Client: The target is the Splicing factor Cactin C-terminal domain-containing protein: MGELEKEEEMIKGESKKGMGENEEKFNEEVNLDKKYAWNNKYKPRKPKYFNRVHTGYEWNKYNQTHYDHDNPPPKTVQGYKFNIFYPDLIDKSKAPGFKIQKTDNPDVCILRFVAGPPYEDIAFKIVNREWEHSHKKGFKCTFERGIFHLWVNFKRMRYRR

The starting antibody Fv is: VH: QVQLVQSGAEVKKPGSSVKVSCKASGGDFDDYDESWVRQAPGQGLEYLGYISPLISLKRYNQKFKGRVTITADKSTSTAYMELSSLRSEDTAVYYCARIDEVIGAGEEEDYWGQGTMVTVSS VL: DVVMTQSPLSLPVTLGQPASISCRSSQSLDESLFGNSPYWFQQRPGQSPRRLIYKISNRDSGVPDRFSGSGSGTDFTLKISRVEAEDVGVYYCMQSSFNSDTFGQGTKLEIK

This is the structural model for those sequences.
Amino acid sequence: MGELEKEEEMIKGESKKGMGENEEKFNEEVNLDKKYAWNNKYKPRKPKYFNRVHTGYEWNKYNQTHYDHDNPPPKTVQGYKFNIFYPDLIDKSKAPGFKIQKTDNPDVCILRFVAGPPYEDIAFKIVNREWEHSHKKGFKCTFERGIFHLWVNFKRMRYRR
Amino acid sequence: QVQLVQSGAEVKKPGSSVKVSCKASGGDFDDYDESWVRQAPGQGLEYLGYISPLISLKRYNQKFKGRVTITADKSTSTAYMELSSLRSEDTAVYYCARIDEVIGAGEEEDYWGQGTMVTVSS
Amino acid sequence: DVVMTQSPLSLPVTLGQPASISCRSSQSLDESLFGNSPYWFQQRPGQSPRRLIYKISNRDSGVPDRFSGSGSGTDFTLKISRVEAEDVGVYYCMQSSFNSDTFGQGTKLEIK
């Protein structure tokens, strides 16, 4: 009861930050078939979240010579902003983490967030591209006031072959 | 510490099936993909397939064309590999292994079962 | 499928000398977040295999620093700076793809 109200207030807080140009809500959640050893002490539940995906044109050398503003290349996913809400995390001394796993599709992978009781793991299907890890290029990985932030932009694709 | 313990050696006739078990202890069973690899006597390693119990994902080497089935039982932390329509060429040591990278997992180690000898003879 | 081709298949080496094993993939390996970059395995006589190197050049925990991996594109190399007696065995490269893993044929390292 009070747990849902906290999470709804966090969702409202994140949504008030608005959407950037070419950003959308991102809800490509993947079901996990996982049992939790602590289930006898705490009822497992999924965290709430407010995630964004951003798209844009990749203006690499090839595309600069073949496209222009009036005839742009196809849009691609350029990155994600994950905001996962853990207001009732039992052990606040450990920040939540994440793990990435392969799938049967080489273009996608599974990004799984792991925090601990009472929260289940939560996972999303994401584009399988390398991340920029520089804060100057928008990378953020922080846990503040019960919100885990993982903000990533993809590295620029190289032309090969 | 993670350990993978496999079922014992088996002797099978051509045309039958074998089911090898791989029980995991230590660590979280759901955090790992389980791979299966075989080695015929005096030969190299050959990949059979894997299972990701967490996301209910399975993949098989197409060489085996539906003869291999990989399953997992989370309640017992046990993976299984079944190979059907056995031939003499299937005589090999069969391994379960956790050999795939898990990004975010910290220090990297692999884990292998002890191997299960499967002998196919008439 | 990606084919991994090792050379040499038999490698006699004098104790204390360097050794080098080549692995070539049939197509360029991707620069993805969760990619198919090659791994290297060692199998000592009578033992299960053991991973030495993941993602081209990263040593697994507990692997001696005399082992190193390098390469890019289609060409990859495992080097042993000074071969020791316990290095006898068969070495495999492997690519880990999203659909299947494929091993090289193996390189048997022996002390001459």

Consultant: Every structure and binding outcome here is computed rather than measured.

Client: Numbering each chain sequentially, how does VL L33D+F34P compare with the starting sequence? The leucine rests against target I100, R129 and W131, the phenylalanine against target K102, and both hydrogen-bond through their backbones to target N128.

Consultant: It is predicted to bind far worse, with no reliable placement on the target. Losing two large hydrophobic side chains probably unseats CDR-L1, though this variant cannot apportion the blame.

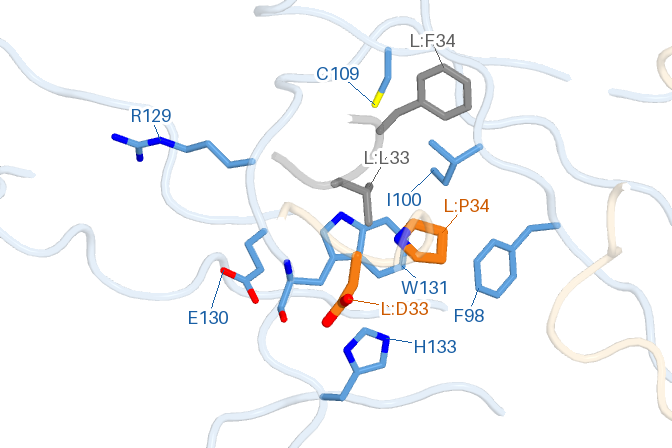
VL L33D+F34P, with old side chains gray, new ones orange and target residues, including I100, R129 and W131, blue. Only one of the repeated predictions is pictured each time, with dashes for its possible hydrogen bonds; the discussion ignores those that don't recur across predictions.

Client: Would VH V102E + VL L33Y leave binding unaffected? The valine has no steady partner, while the leucine lies on target I100, R129 and W131.

Consultant: No, predicted binding drops. The tyrosine keeps target I100 and W131 and forms a backbone hydrogen bond with target R129, while the glutamate only grazes target F98 and K99. Either the bulkier ring or a poorly paired charge could be responsible.

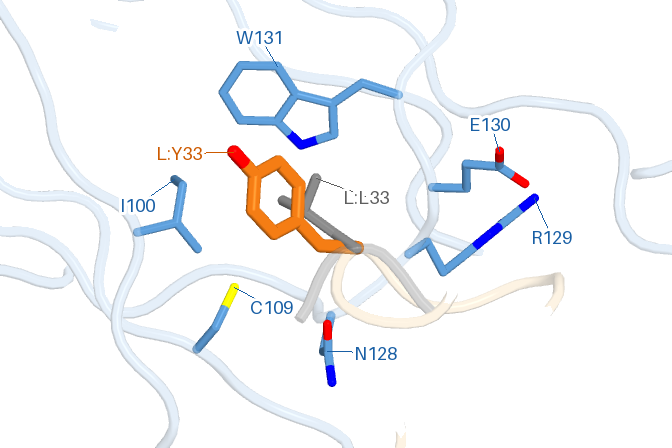
VL L33Y beside target I100, N128, R129 and W131.

Client: Is VL F34P+I56V a gain or a loss? The phenylalanine touches target K102 and N128; the isoleucine has no lasting contact.

Consultant: A predicted loss. The proline merely brushes target N128, and the valine stays out of contact. The likely cost is removing the ring with nothing to take its place against target K102.

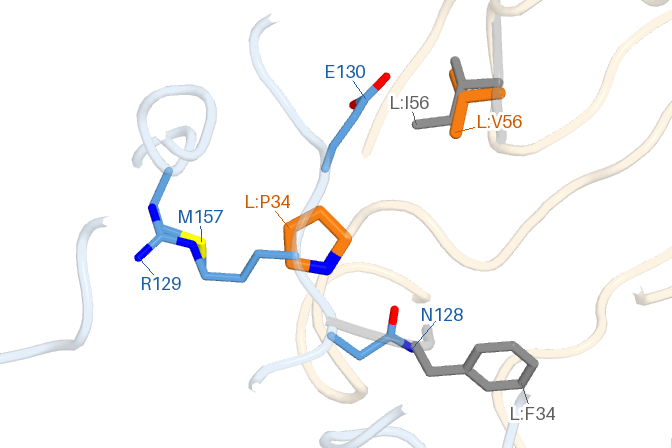
VL F34P+I56V near target N128, R129 and E130, with the old binder overlaid on the new pose.

Client: Is VH P53W+I103Q expected to increase affinity? The proline skims target D33, and the isoleucine sits against target I100.

Consultant: No, a large decrease is expected, and no dependable pose emerges. Tryptophan might distort CDR-H2, or glutamine might weaken a hydrophobic contact in CDR-H3.

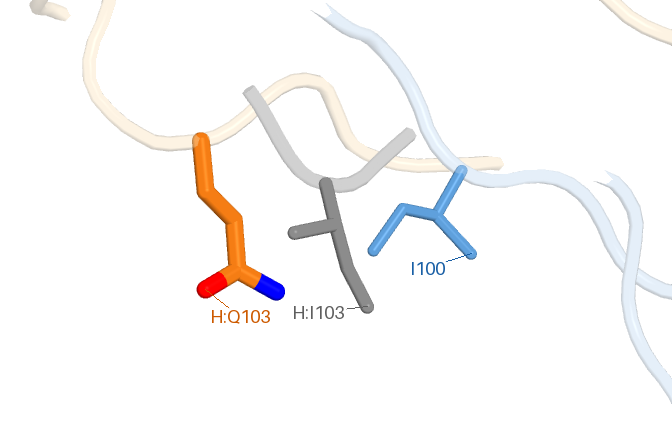
VH I103Q beside target I100, with the variant overlaid on the earlier pose.

Client: How does VL L33D alone compare with the parent sequence? It replaces the leucine against target I100, R129 and W131.

Consultant: Modelled binding is far worse, again without a trustworthy pose. This change is damaging by itself, probably because aspartate is costly to strip of water against a largely nonpolar patch, even with an arginine nearby.

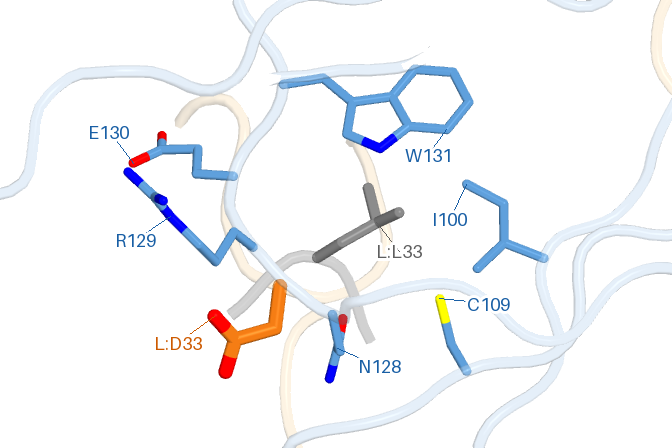
VL L33D among target I100, R129 and W131.

Client: Is it true that VL S97T leaves binding unaffected? This CDR-L3 serine only just reaches target K102.

Consultant: No, predicted binding rises, and this variant becomes the parent sequence. The threonine lightly touches target P106, while VL F34 gains contact with target C109. The added methyl may adjust the neighbouring loops, since its own contact explains little.

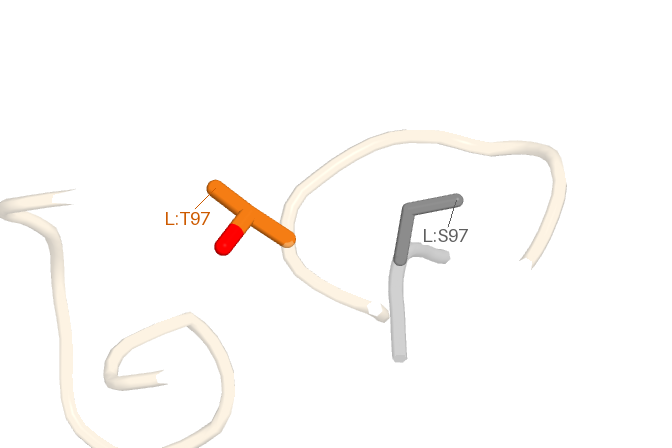
VL S97T, with the old binder overlaid on the new pose and no target residue close enough to draw.

Client: Would VH G104I + VL F34P be a gain or a loss? The glycine grazes target F98, and the phenylalanine now covers target I100, Q101, K102 and C109.

Consultant: A large predicted loss, leaving no credible pose. Removing that broad aromatic contact may hurt, and a branched side chain may not fit where glycine lets CDR-H3 bend.

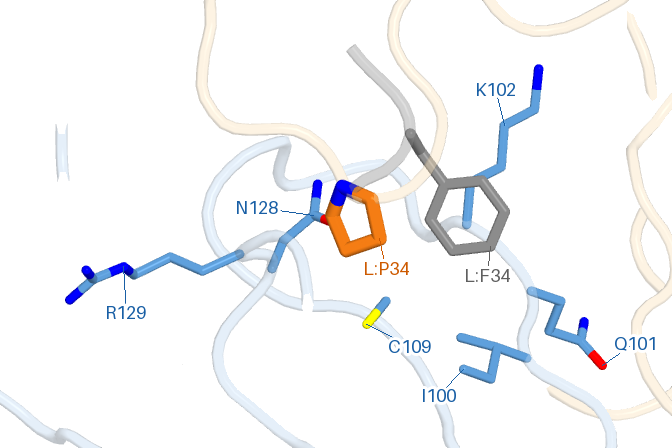
VL F34P near target I100, K102 and C109, with the variant overlaid on the earlier pose.

Client: Should VH L54V + VL S32Y increase affinity? The leucine meets target L32, K34 and R112, and the serine meets target N128.

Consultant: No, little difference is expected, so the parent sequence stays. The valine keeps target L32 and a backbone hydrogen bond to target D33, and the tyrosine still touches target N128. New backbone bonds elsewhere may offset lost side-chain contacts.

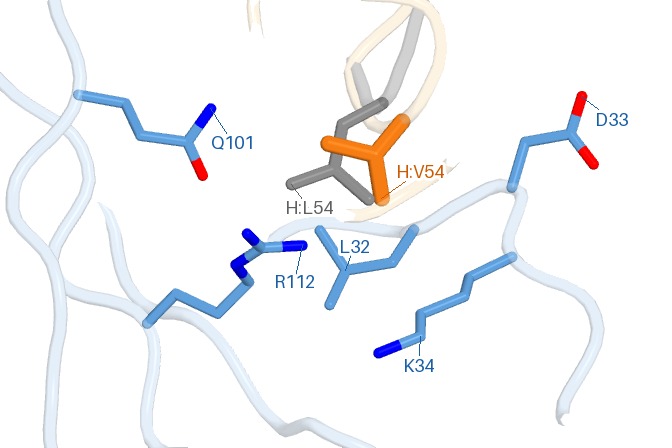
VH L54V beside target L32, D33, K34 and R112.

Client: Following VH L57K+I103L, how does the binder compare? The original leucine lies against target T103 and D104, the isoleucine against target I100.

Consultant: It is predicted to bind worse. The new leucine retains target I100 and adds a backbone hydrogen bond to it, but the lysine finds no stable partner, and VH S52 loses its bond to target Q101. That suggests trouble in CDR-H2, although neither change is isolated.

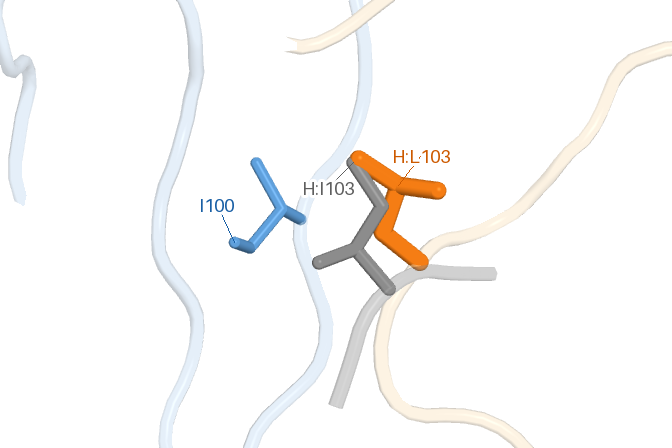
VH I103L beside target I100.

Client: Would VH I103D, replacing that same isoleucine on target I100, leave binding as it is?

Consultant: No, computed binding falls steeply, and the complex has no reliable arrangement. A short, charged side chain is probably a poor partner for the target's hydrocarbon surface here.

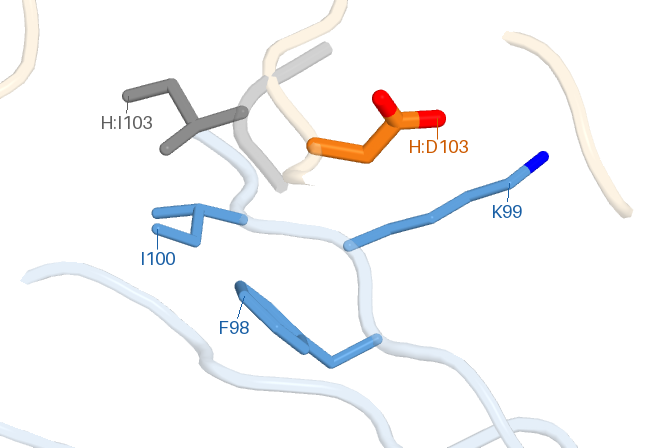
VH I103D near target F98, K99 and I100.

Client: Is VH I55F a gain or a loss? The isoleucine makes glancing contact with target V30, L32, Q101, K102 and I110.

Consultant: Neither, by prediction, and it is not carried forward. The ring settles against target L32, Q101, I110, R112 and A123, but salt bridges from VH D31 to target K99 and VH D100 to target K102 disappear. Fuller packing seems to be traded for charge pairing.

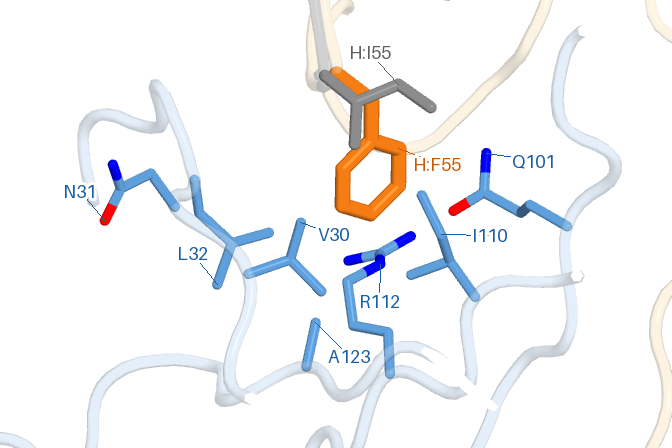
VH I55F among target L32, Q101, I110, R112 and A123.

Client: Is VH A105R + VL D30N expected to raise affinity? The alanine brushes target F98, and the aspartate has no consistent contact.

Consultant: Yes, an increase is expected, and both changes enter the parent sequence. The pose shifts: the arginine lies along target P96 and G97 and hydrogen-bonds to the backbone of target A115, despite the like charge of target K94 nearby. The asparagine grazes target E130. VH D33 gains a salt bridge to target K99 as VH D31 loses one, and VH D28 releases target K34. Arginine's reach may help, as may removing a negative charge near target E130.

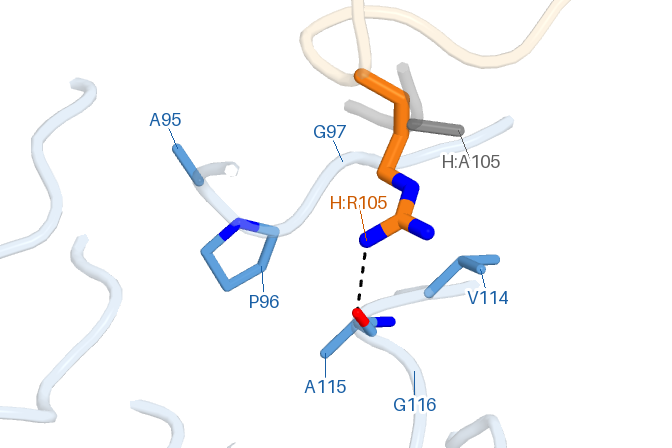
VH A105R near target P96, G97 and A115, with the old binder overlaid on the new pose.

Client: How does VL F34P+G35T compare with this parent sequence? The phenylalanine contacts target I100, Q101, K102, C109 and N128; the glycine has no steady partner.

Consultant: It is predicted to bind better, and both changes are kept. The proline nestles against target I100, C109 and W131, while the threonine takes over contact with target K102. The pair seems to share the ring's former job. The earlier proline variants lack both this threonine and the shifted pose, so either could explain the difference.

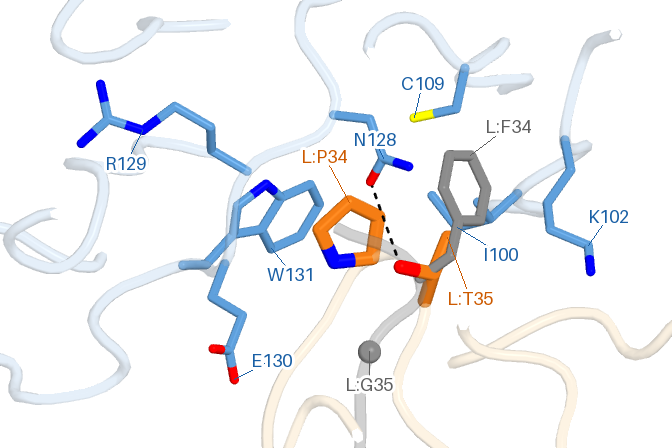
VL F34P+G35T near target I100, K102, C109 and W131, with the old binder overlaid on the new pose.

Client: Is binding unaffected by VH V102I? The valine now rests on target G97 and F98.

Consultant: No, predicted binding drops. Isoleucine keeps both and reaches target V114, but VH D31 and D33 lose salt bridges to target K99 and R112 respectively, and VH Y50 loses its bond to target Q101. The extra bulk may nudge that polar network apart.

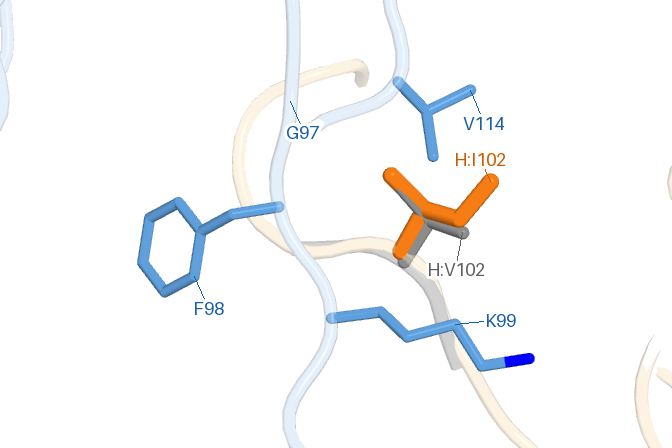
VH V102I beside target G97, F98 and V114.

Client: Would VH L57Q + VL P34D be a gain or a loss? The leucine touches target T103, the proline target I100, C109 and W131.

Consultant: A modelled loss. The glutamine keeps target T103 and bonds to the backbone of target D104, but the aspartate only skims target I100 and E130, and VH salt bridges to target K99 and R112 are lost. Charge on the proline's nonpolar patch is a plausible cause, though not an isolated one.

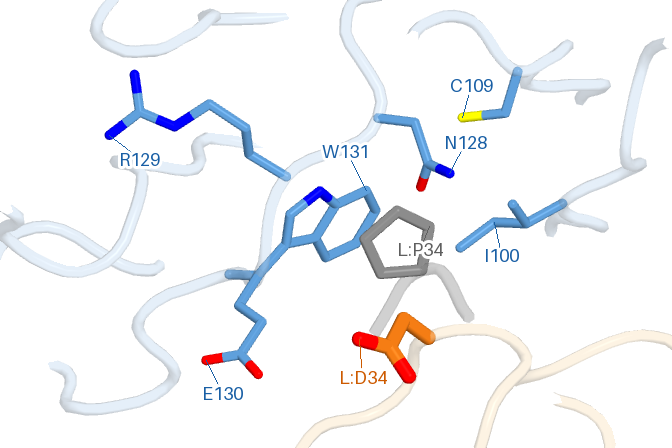
VL P34D near target I100, C109, E130 and W131.

Client: Should VH I103K increase affinity? The isoleucine now lies against target F98, with a hydrogen bond between their backbones.

Consultant: No, a large decrease is expected. Lysine preserves both interactions, so the local contacts do not explain it. However, VH D31 and D33 lose salt bridges to target K99, and VH D33 also to target R112. An added positive charge may disturb the fit to this basic surface.

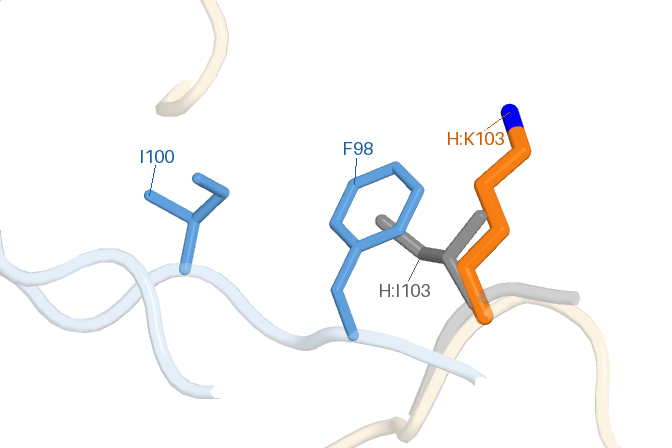
VH I103K beside target F98 and I100.

Client: Following VL P34F+F98E, how does the binder compare? The proline sits on target I100, C109 and W131, and the backbone of VL F98 bonds to target K102.

Consultant: It is predicted to bind worse. The restored ring regains its former contacts in place of the proline's fit against target W131, and the glutamate hydrogen-bonds to target N128. VH D31 loses its salt bridge to target K99. The ring may now compete with VL T35 for target K102, but the glutamate could equally be responsible.

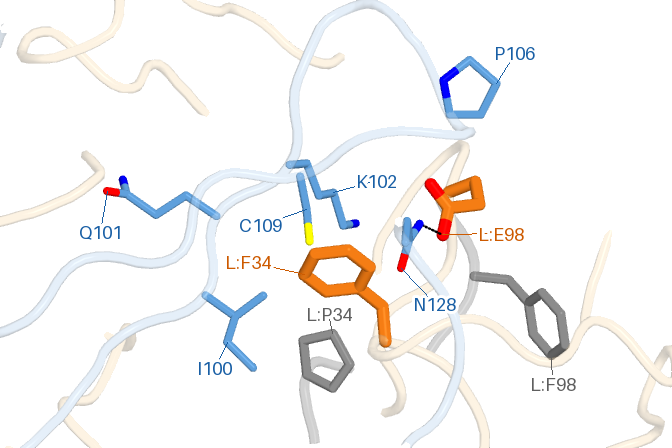
VL P34F+F98E near target I100, K102, C109 and N128, with the old binder overlaid on the new pose.

Client: Which sequence comes out best overall?

Consultant: The one carrying VH A105R and VL D30N+F34P+G35T+S97T, predicted to bind far better than the start, with a confidently modelled interface: VH: QVQLVQSGAEVKKPGSSVKVSCKASGGDFDDYDESWVRQAPGQGLEYLGYISPLISLKRYNQKFKGRVTITADKSTSTAYMELSSLRSEDTAVYYCARIDEVIGRGEEEDYWGQGTMVTVSS VL: DVVMTQSPLSLPVTLGQPASISCRSSQSLNESLPTNSPYWFQQRPGQSPRRLIYKISNRDSGVPDRFSGSGSGTDFTLKISRVEAEDVGVYYCMQSTFNSDTFGQGTKLEIK

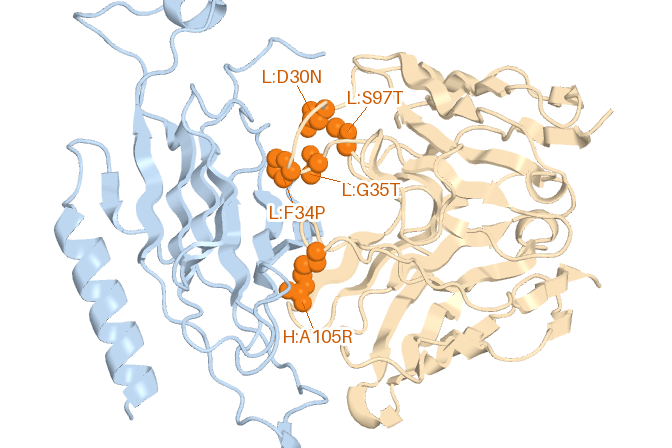
The whole final complex, with the target pale blue, the binder pale orange and side chains that differ from the start as orange spheres.

Client: What does this target want from a binder?

Consultant: The predictions favor acidic side chains placed to meet its basic ones: VH D31 and D33 at target K99 and R112, VH D100 at target K99, VH E107 at target K94, and VL D101 at target K102. The hydroxyl-bearing VH Y50 and S52 bond to target Q101.

They also favor moderately sized hydrophobic residues on its nonpolar patches: VH V102 and I103 on target F98, VL L33 on target F98, W131 and H133, and VH I55 on target L32 and I110, where phenylalanine is tolerated too. VL P34 is favored together with VL T35 in the shifted pose, the long VH R105 together with neutral VL N30, and threonine over serine at VL 97.

The clearest things to avoid are aspartate at VL 33, either charge at VH 103, and extra bulk at VH 102. An added local contact is not expected to help if the surrounding salt bridges are lost in exchange.